Biochemist: Our target is PqqD, coenzyme PQQ synthesis protein D, from Chloracidobacterium. Its sequence is: MNRALIPKHVIVRSVADEAILLNLTTEHYYGLDSVAYSMLRQATSCPTLQDALAALLDEYEVEPERLQQDFNALLEQLQQANLIEIVPPDPVSSDSPPAAAPIS

The starting nanobody, numbered sequentially rather than by an antibody scheme, is: QVQLVETGGGLVQPGGSLKLSCAASGSVLRILMMGWYRQAPGKQRELVATMIGISRILSEDSVKGRFTISRDNAKNTVYLQMNSLKPEDTAVYYCNALLKGDEVYEYWGQGTQVTVSS

The two are predicted to dock like this:
Amino acid sequence: MNRALIPKHVIVRSVADEAILLNLTTEHYYGLDSVAYSMLRQATSCPTLQDALAALLDEYEVEPERLQQDFNALLEQLQQANLIEIVPPDPVSSDSPPAAAPIS
Amino acid sequence: QVQLVETGGGLVQPGGSLKLSCAASGSVLRILMMGWYRQAPGKQRELVATMIGISRILSEDSVKGRFTISRDNAKNTVYLQMNSLKPEDTAVYYCNALLKGDEVYEYWGQGTQVTVSS
């Protein structure tokens, strides 16, 4: 399962569970309310996005499918704005490596 | 190269006011973010208020309504007007900025002491 990283060109400033992301490349800023910032924190601090979603489901009393849809939508929006990078797990992680992958 | 110089700290009675000033010296093409943090003894440094871009303000809930951040772009200076000061506001106040010259760097001032005592 993939995980999220905040790239070096993105500056995060937060107070009272809300945050502002500044994209240093575009010099644009984006606001995250408390729920969106919680989603970002989990996505970047957990080992995988699956772990992040599990933590969010434990925190919020909402339908799992709705939370997953909102989580995925946020990540897509942030990725399209170059505010996060979604990286795959290691080549030897839970996803099968390509056939004939050598030991790196 | 660039320095942030804070002024305006001092000792004040509870309920009093102070105005902090922070000027960026040196070559600054653009101010991306400029504002104030504070650190009380034995505590972590915390954001007080910062101005992002031209007009966006992010500030701590405990100071809203009492502290006002403003900026003079011609002087590369940010101000923090602090009213209705409480003993809990006692801290070293640090200016913090993201400034673009050739590249963007983060800068911190040396800090200015604010003491609110009865």

Where does it sit?

Structural biologist: Mostly on strands, where the target's hydrophobic I11, V15, I20 and Y29 accompany its charged R13 and E27. Every structure and binding change here is a computer prediction, not an observation. Each variant mutates the template, meaning the best nanobody so far.

Biochemist: What does R56Y+L98F do?

Structural biologist: It outperforms the starting design in silico and becomes the template. In CDR2, Y56 keeps arginine's contacts with target I20 and Y29 and adds G31. In CDR3, F98 holds target I11 and also reaches L24. Binder M33 picks up target L22. Aromatic rings plausibly cover this hydrophobic surface better, though neither mutation is tested alone.

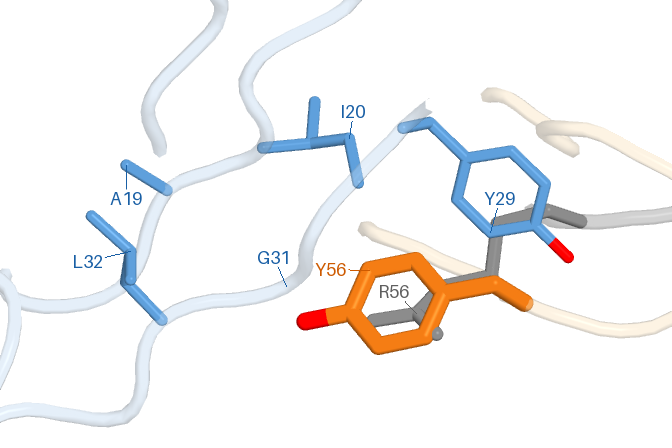
R56Y is shown with the old side chain gray, the new one orange, and target residues including I20, Y29 and G31 blue. Only one of the repeated predictions is pictured each time, with dashes for its possible hydrogen bonds; some don't hold up in repeat predictions, and the text doesn't count them.

Biochemist: And I52Y+I54M+F98V, across CDR2 and CDR3?

Structural biologist: It underperforms badly in silico, with no reliable pose. In the template, I52 rests on target I20 and Y29, while I54 only grazes that tyrosine. Tyrosine may crowd position 52, and valine may be too short to span target I11 and L24.

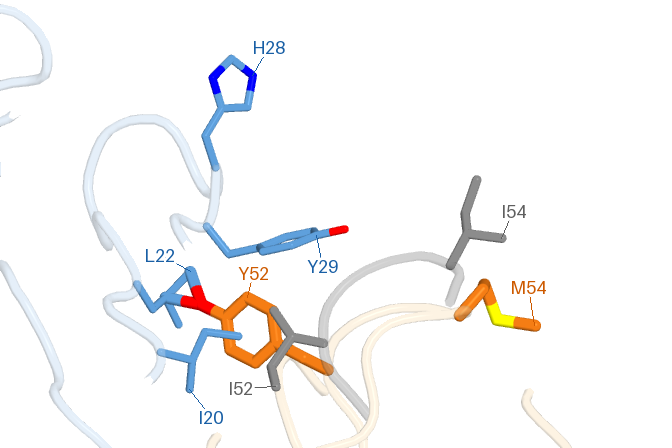
I52Y+I54M is shown beside target I20, L22 and Y29.

Biochemist: What about G53R+Y56N, both in CDR2?

Structural biologist: In silico it underperforms heavily, and its placement is uncertain. Arginine adds bulk and charge where glycine just brushes target Y29, and asparagine lacks the ring that covers target I20, Y29 and G31. Either could be responsible.

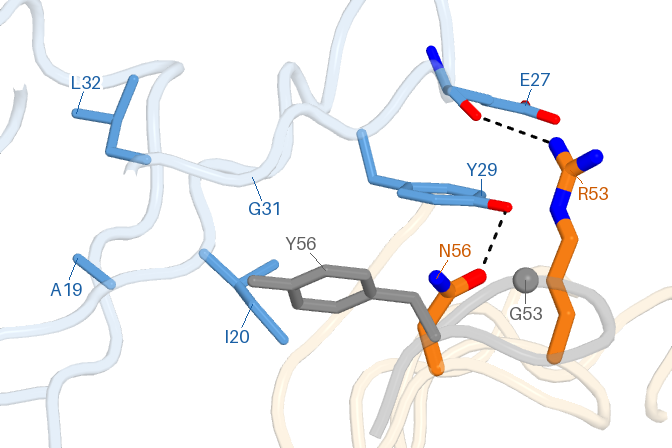
G53R+Y56N appears with target I20, E27, Y29 and G31.

Biochemist: How does I52M+F98Y fare?

Structural biologist: It underperforms in silico. M52 adds target L22 to isoleucine's contacts, Y98 meets target I11 and L24 as phenylalanine does, and binder L32 and G53 gain backbone hydrogen bonds to target Y29. These contacts don't explain the decline.

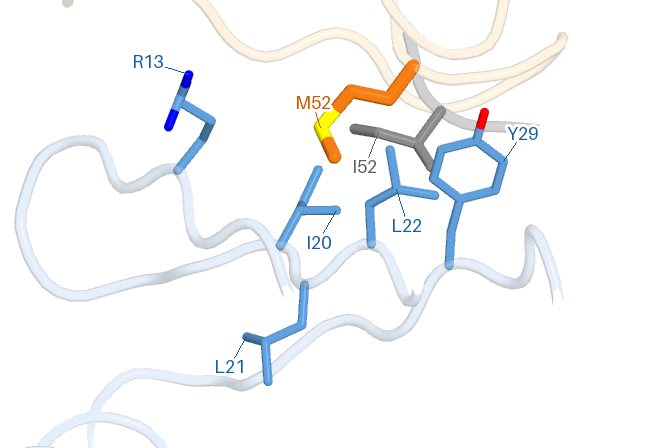
I52M is drawn near target I20, L22 and Y29.

Biochemist: And L32T+L58F, in CDR1 and CDR2?

Structural biologist: This variant underperforms in silico too. Threonine keeps leucine's contact with target E27. F58 stays on target S14, V15 and E18, gaining A19 and I20 but leaving R13. That trade, or the smaller, polar residue at 32, may be the cost.

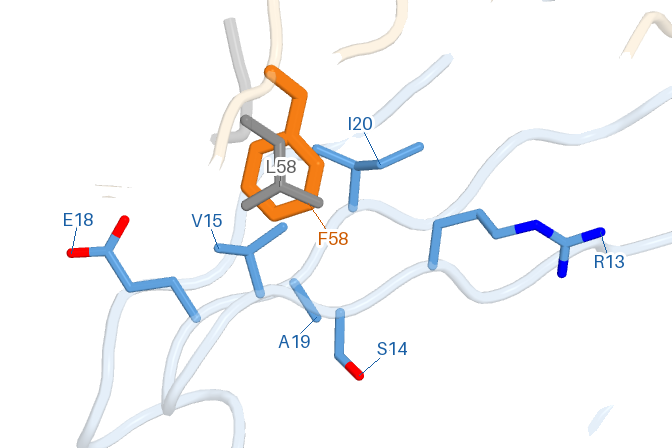
L58F is shown along target R13 to V15 and E18 to I20.

Biochemist: What happens with G53V+Y56H+F98I?

Structural biologist: It underperforms by a wide margin in silico, without a trustworthy pose. Smaller residues replace the rings lying on target Y29 and I11, while valine may restrict a loop that relies on glycine's flexibility. The effects can't be separated.

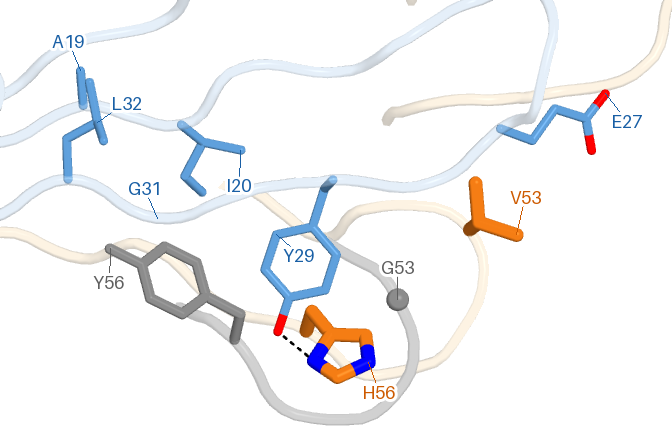
G53V+Y56H appears beside target I20, E27, Y29 and G31.

Biochemist: What about I54E+S59G in CDR2?

Structural biologist: It outperforms the template in silico, so both mutations carry forward. Before and after, position 54 only skims target Y29, and 59 target V15. Elsewhere, binder L32 and V104 gain contact with target L24. The benefit may be indirect, since the mutated residues' contacts don't account for it.

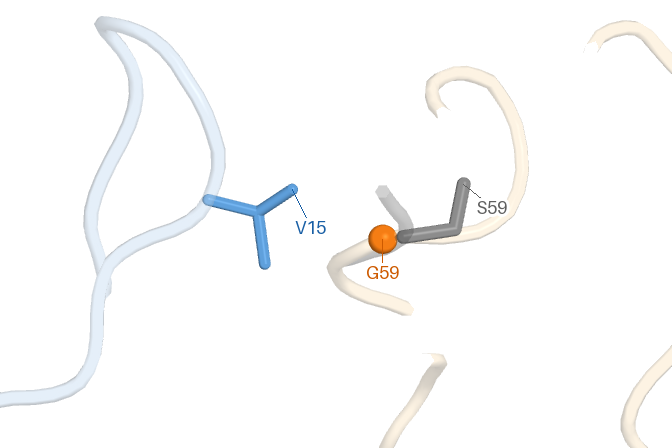
S59G is shown with target V15.

Biochemist: And E54K+L58I+G59I, in the same loop?

Structural biologist: That greatly underperforms in silico. K54 reverses the charge and has no lasting target contact, while I59 still just grazes target V15. I58 keeps target R13, V15 and I20 but drops S14 and E18. Binder L47 also leaves target V15, and binder F98 leaves target R13. Isoleucine, branching nearer the backbone, may fit position 58 less well.

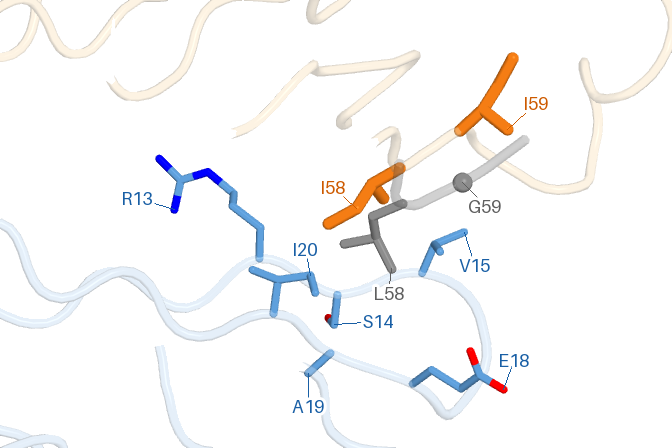
L58I+G59I is drawn with target R13, S14, V15, E18 and I20.

Biochemist: How about G53E+Y56W+E106D?

Structural biologist: In silico, it underperforms severely. E53 now lies against target Y29, and W56 keeps tyrosine's partners. In CDR3, however, D106 loses the salt bridge to target R13, probably because aspartate is one carbon shorter. Binder L32 and V104 also let go of target L24.

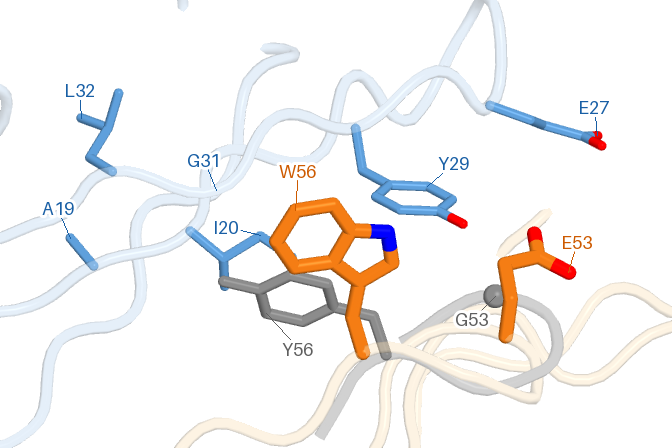
G53E+Y56W appears near target I20, E27, Y29 and G31.

Biochemist: What does R30Q+I52T give?

Structural biologist: A variant that underperforms sharply in silico and can't be placed reliably. Glutamine lacks the charge behind R30's salt bridge from CDR1 to target E27. Threonine brings a hydroxyl where isoleucine meets target I20 and Y29, probably a poor match for that nonpolar patch.

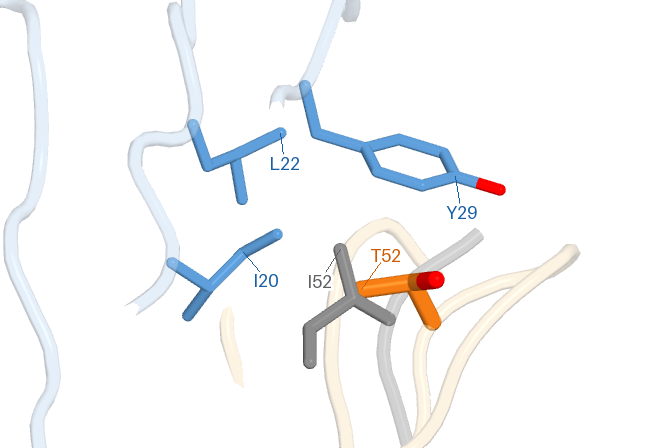
I52T is overlaid on the template's pose, with target I20, L22 and Y29.

Biochemist: And L32R+V104I, in CDR1 and CDR3?

Structural biologist: It underperforms badly in silico, with no dependable pose. Both original side chains touch the target's loop residue L24, and binder L32 also meets target E27. Arginine might seem suited to that glutamate, but may disrupt the neighbouring hydrophobic contact, as might the larger isoleucine.

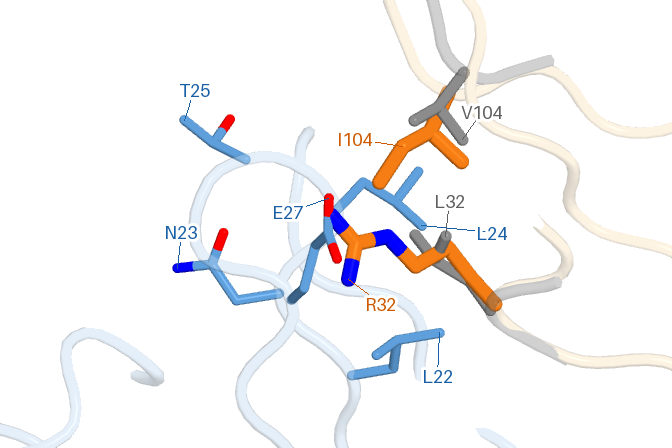
L32R+V104I is laid onto the template's pose beside target L22, L24 and E27.

Biochemist: What about L32F+E106Q?

Structural biologist: This one also underperforms heavily in silico, its docking unresolved. Glutamine matches glutamate's length but cannot form the salt bridge with target R13, and phenylalanine may be too bulky beside target L24 and E27.

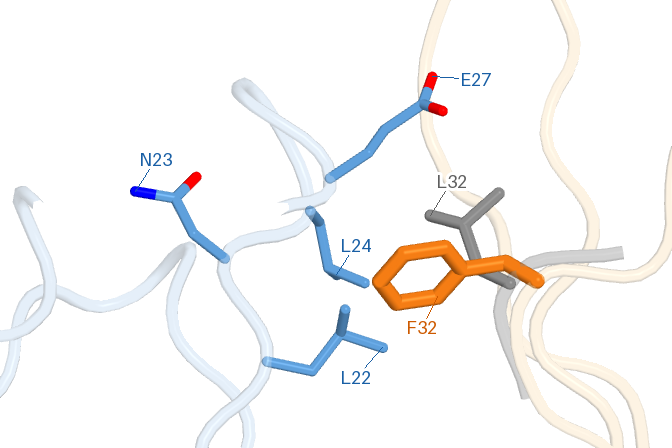
L32F is superimposed on the template's pose near target L22, L24 and E27.

Biochemist: How does M33D+Y56M+L58K do?

Structural biologist: It underperforms in silico, and the pose shifts. In CDR1, D33 swaps methionine's packing against target R13 and L22 for a salt bridge to that arginine. M56 and K58 keep none of their predecessors' steady contacts, although binder I52 gains target R13 and L22. The new charge pair apparently doesn't repay the lost packing.

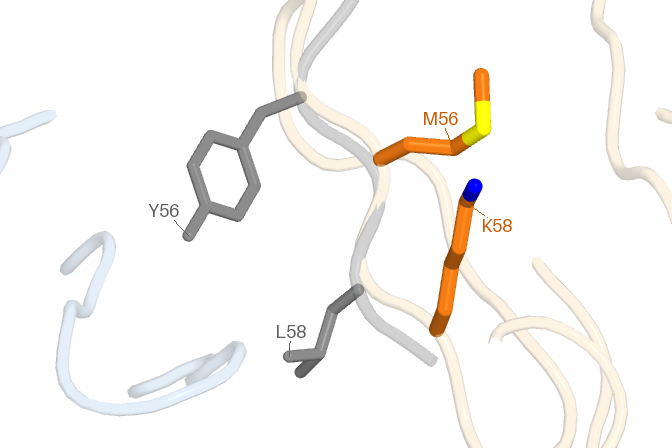
Y56M+L58K is shown with the template laid onto the new pose and no target residue within drawing range.

Biochemist: And Y56M+E106H?

Structural biologist: In silico it underperforms by a long way, and no credible pose emerges. The ring over target I20 and Y29 is gone, along with the negative charge facing target R13. Both losses plausibly matter.

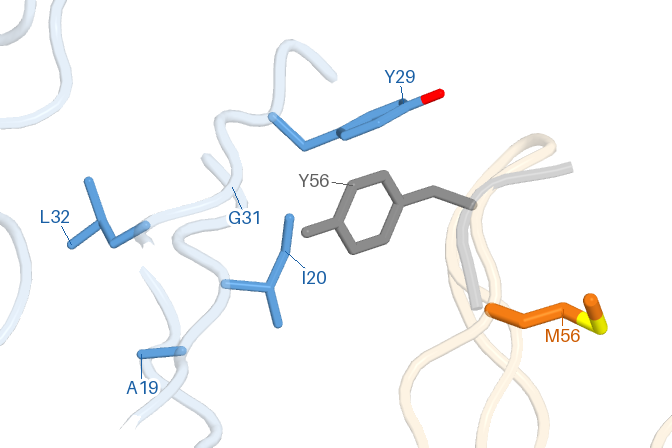
Y56M is placed on the template's pose with target I20, Y29 and G31.

Biochemist: What comes of L32I+L58Y?

Structural biologist: The variant underperforms in silico and sits differently. I32 keeps target E27 but trades L24 for L22. Y58 merely brushes target V15, where leucine makes broad contact. Binder I52 and Y56 lose target I20, which binder I57 takes up. Tyrosine may be too large for position 58.

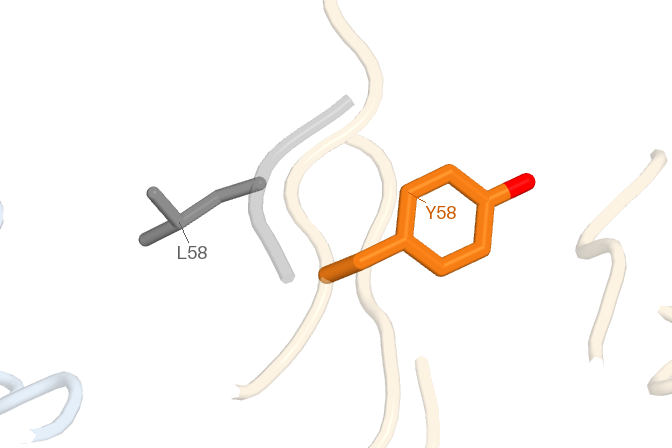
L58Y is shown with the template overlaid on the new pose and no target residue near enough to draw.

Biochemist: And L29F+I52V+K100R, one in each CDR?

Structural biologist: It outperforms the template in silico and replaces it. R100 forms a salt bridge with target E27, which the template's lysine hardly touches. V52 retains target I20 and Y29, and binder position 29 makes no steady contact either way. Binder M33 gains target I11 and binder L58 gains target A19, though binder D61 nears the like-charged target E18. Arginine's broad charged tip may help, but its contribution isn't isolated.

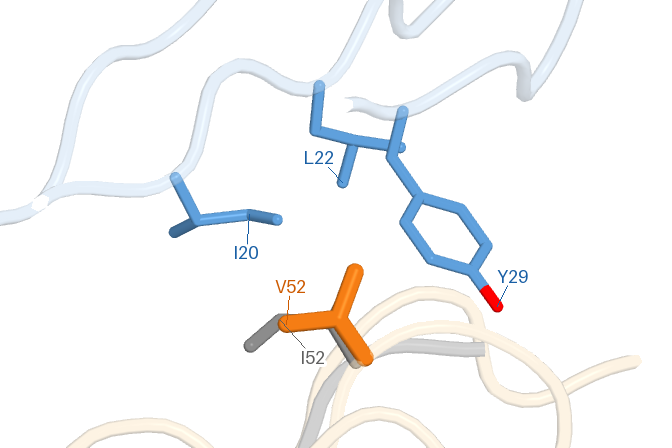
I52V appears with target I20, L22 and Y29.

Biochemist: What about L32G+S55D+Y56H?

Structural biologist: It underperforms severely in silico, with no convincing placement. Glycine removes the side chain touching target E27, aspartate adds charge where serine skims target Y29, and histidine offers a smaller, more polar ring to target I20 and Y29. Any of these could contribute.

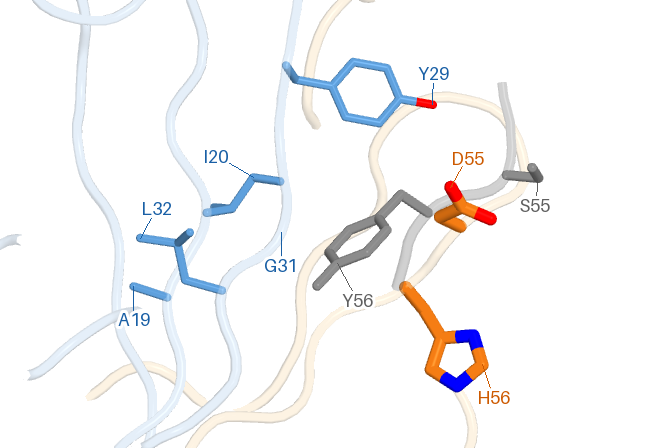
S55D+Y56H is laid onto the template's pose beside target I20, Y29 and G31.

Biochemist: Which design is best overall?

Structural biologist: The one carrying L29F+I52V+I54E+R56Y+S59G+L98F+K100R. It far outperforms the start in silico, with moderate confidence in its predicted interface. Its sequence is: QVQLVETGGGLVQPGGSLKLSCAASGSVFRILMMGWYRQAPGKQRELVATMVGESYILGEDSVKGRFTISRDNAKNTVYLQMNSLKPEDTAVYYCNAFLRGDEVYEYWGQGTQVTVSS

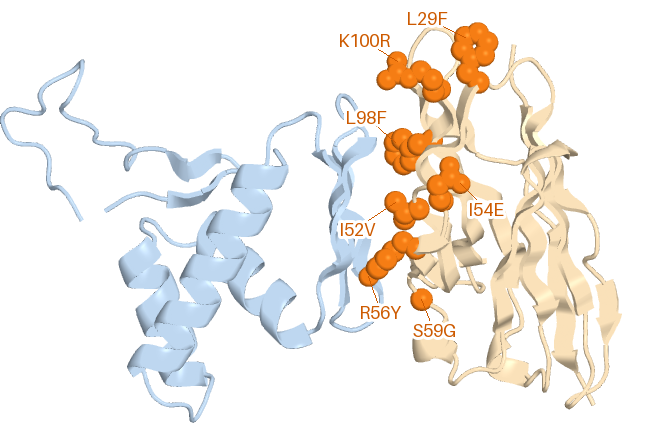
The final complex shows the target pale blue, the binder pale orange, and side chains that differ from the start as orange spheres.

Biochemist: So what does this target want from a binder?

Structural biologist: The predictions favor hydrophobic coverage with matched charges. That means tyrosine at 56 and valine or isoleucine at 52 over target I20 and Y29, leucine at 58 around target V15, and phenylalanine at 98 across target I11 and L24, with binder M33 reaching target L22. Binder E106 pairs with target R13, which also hydrogen-bonds to framework Y37, while binder R30 and R100 pair with target E27.

They disfavor replacing binder L32, G53, Y56 or L58, and shortening or neutralizing E106. Since the mutations always come in groups, each single-position preference remains an inference.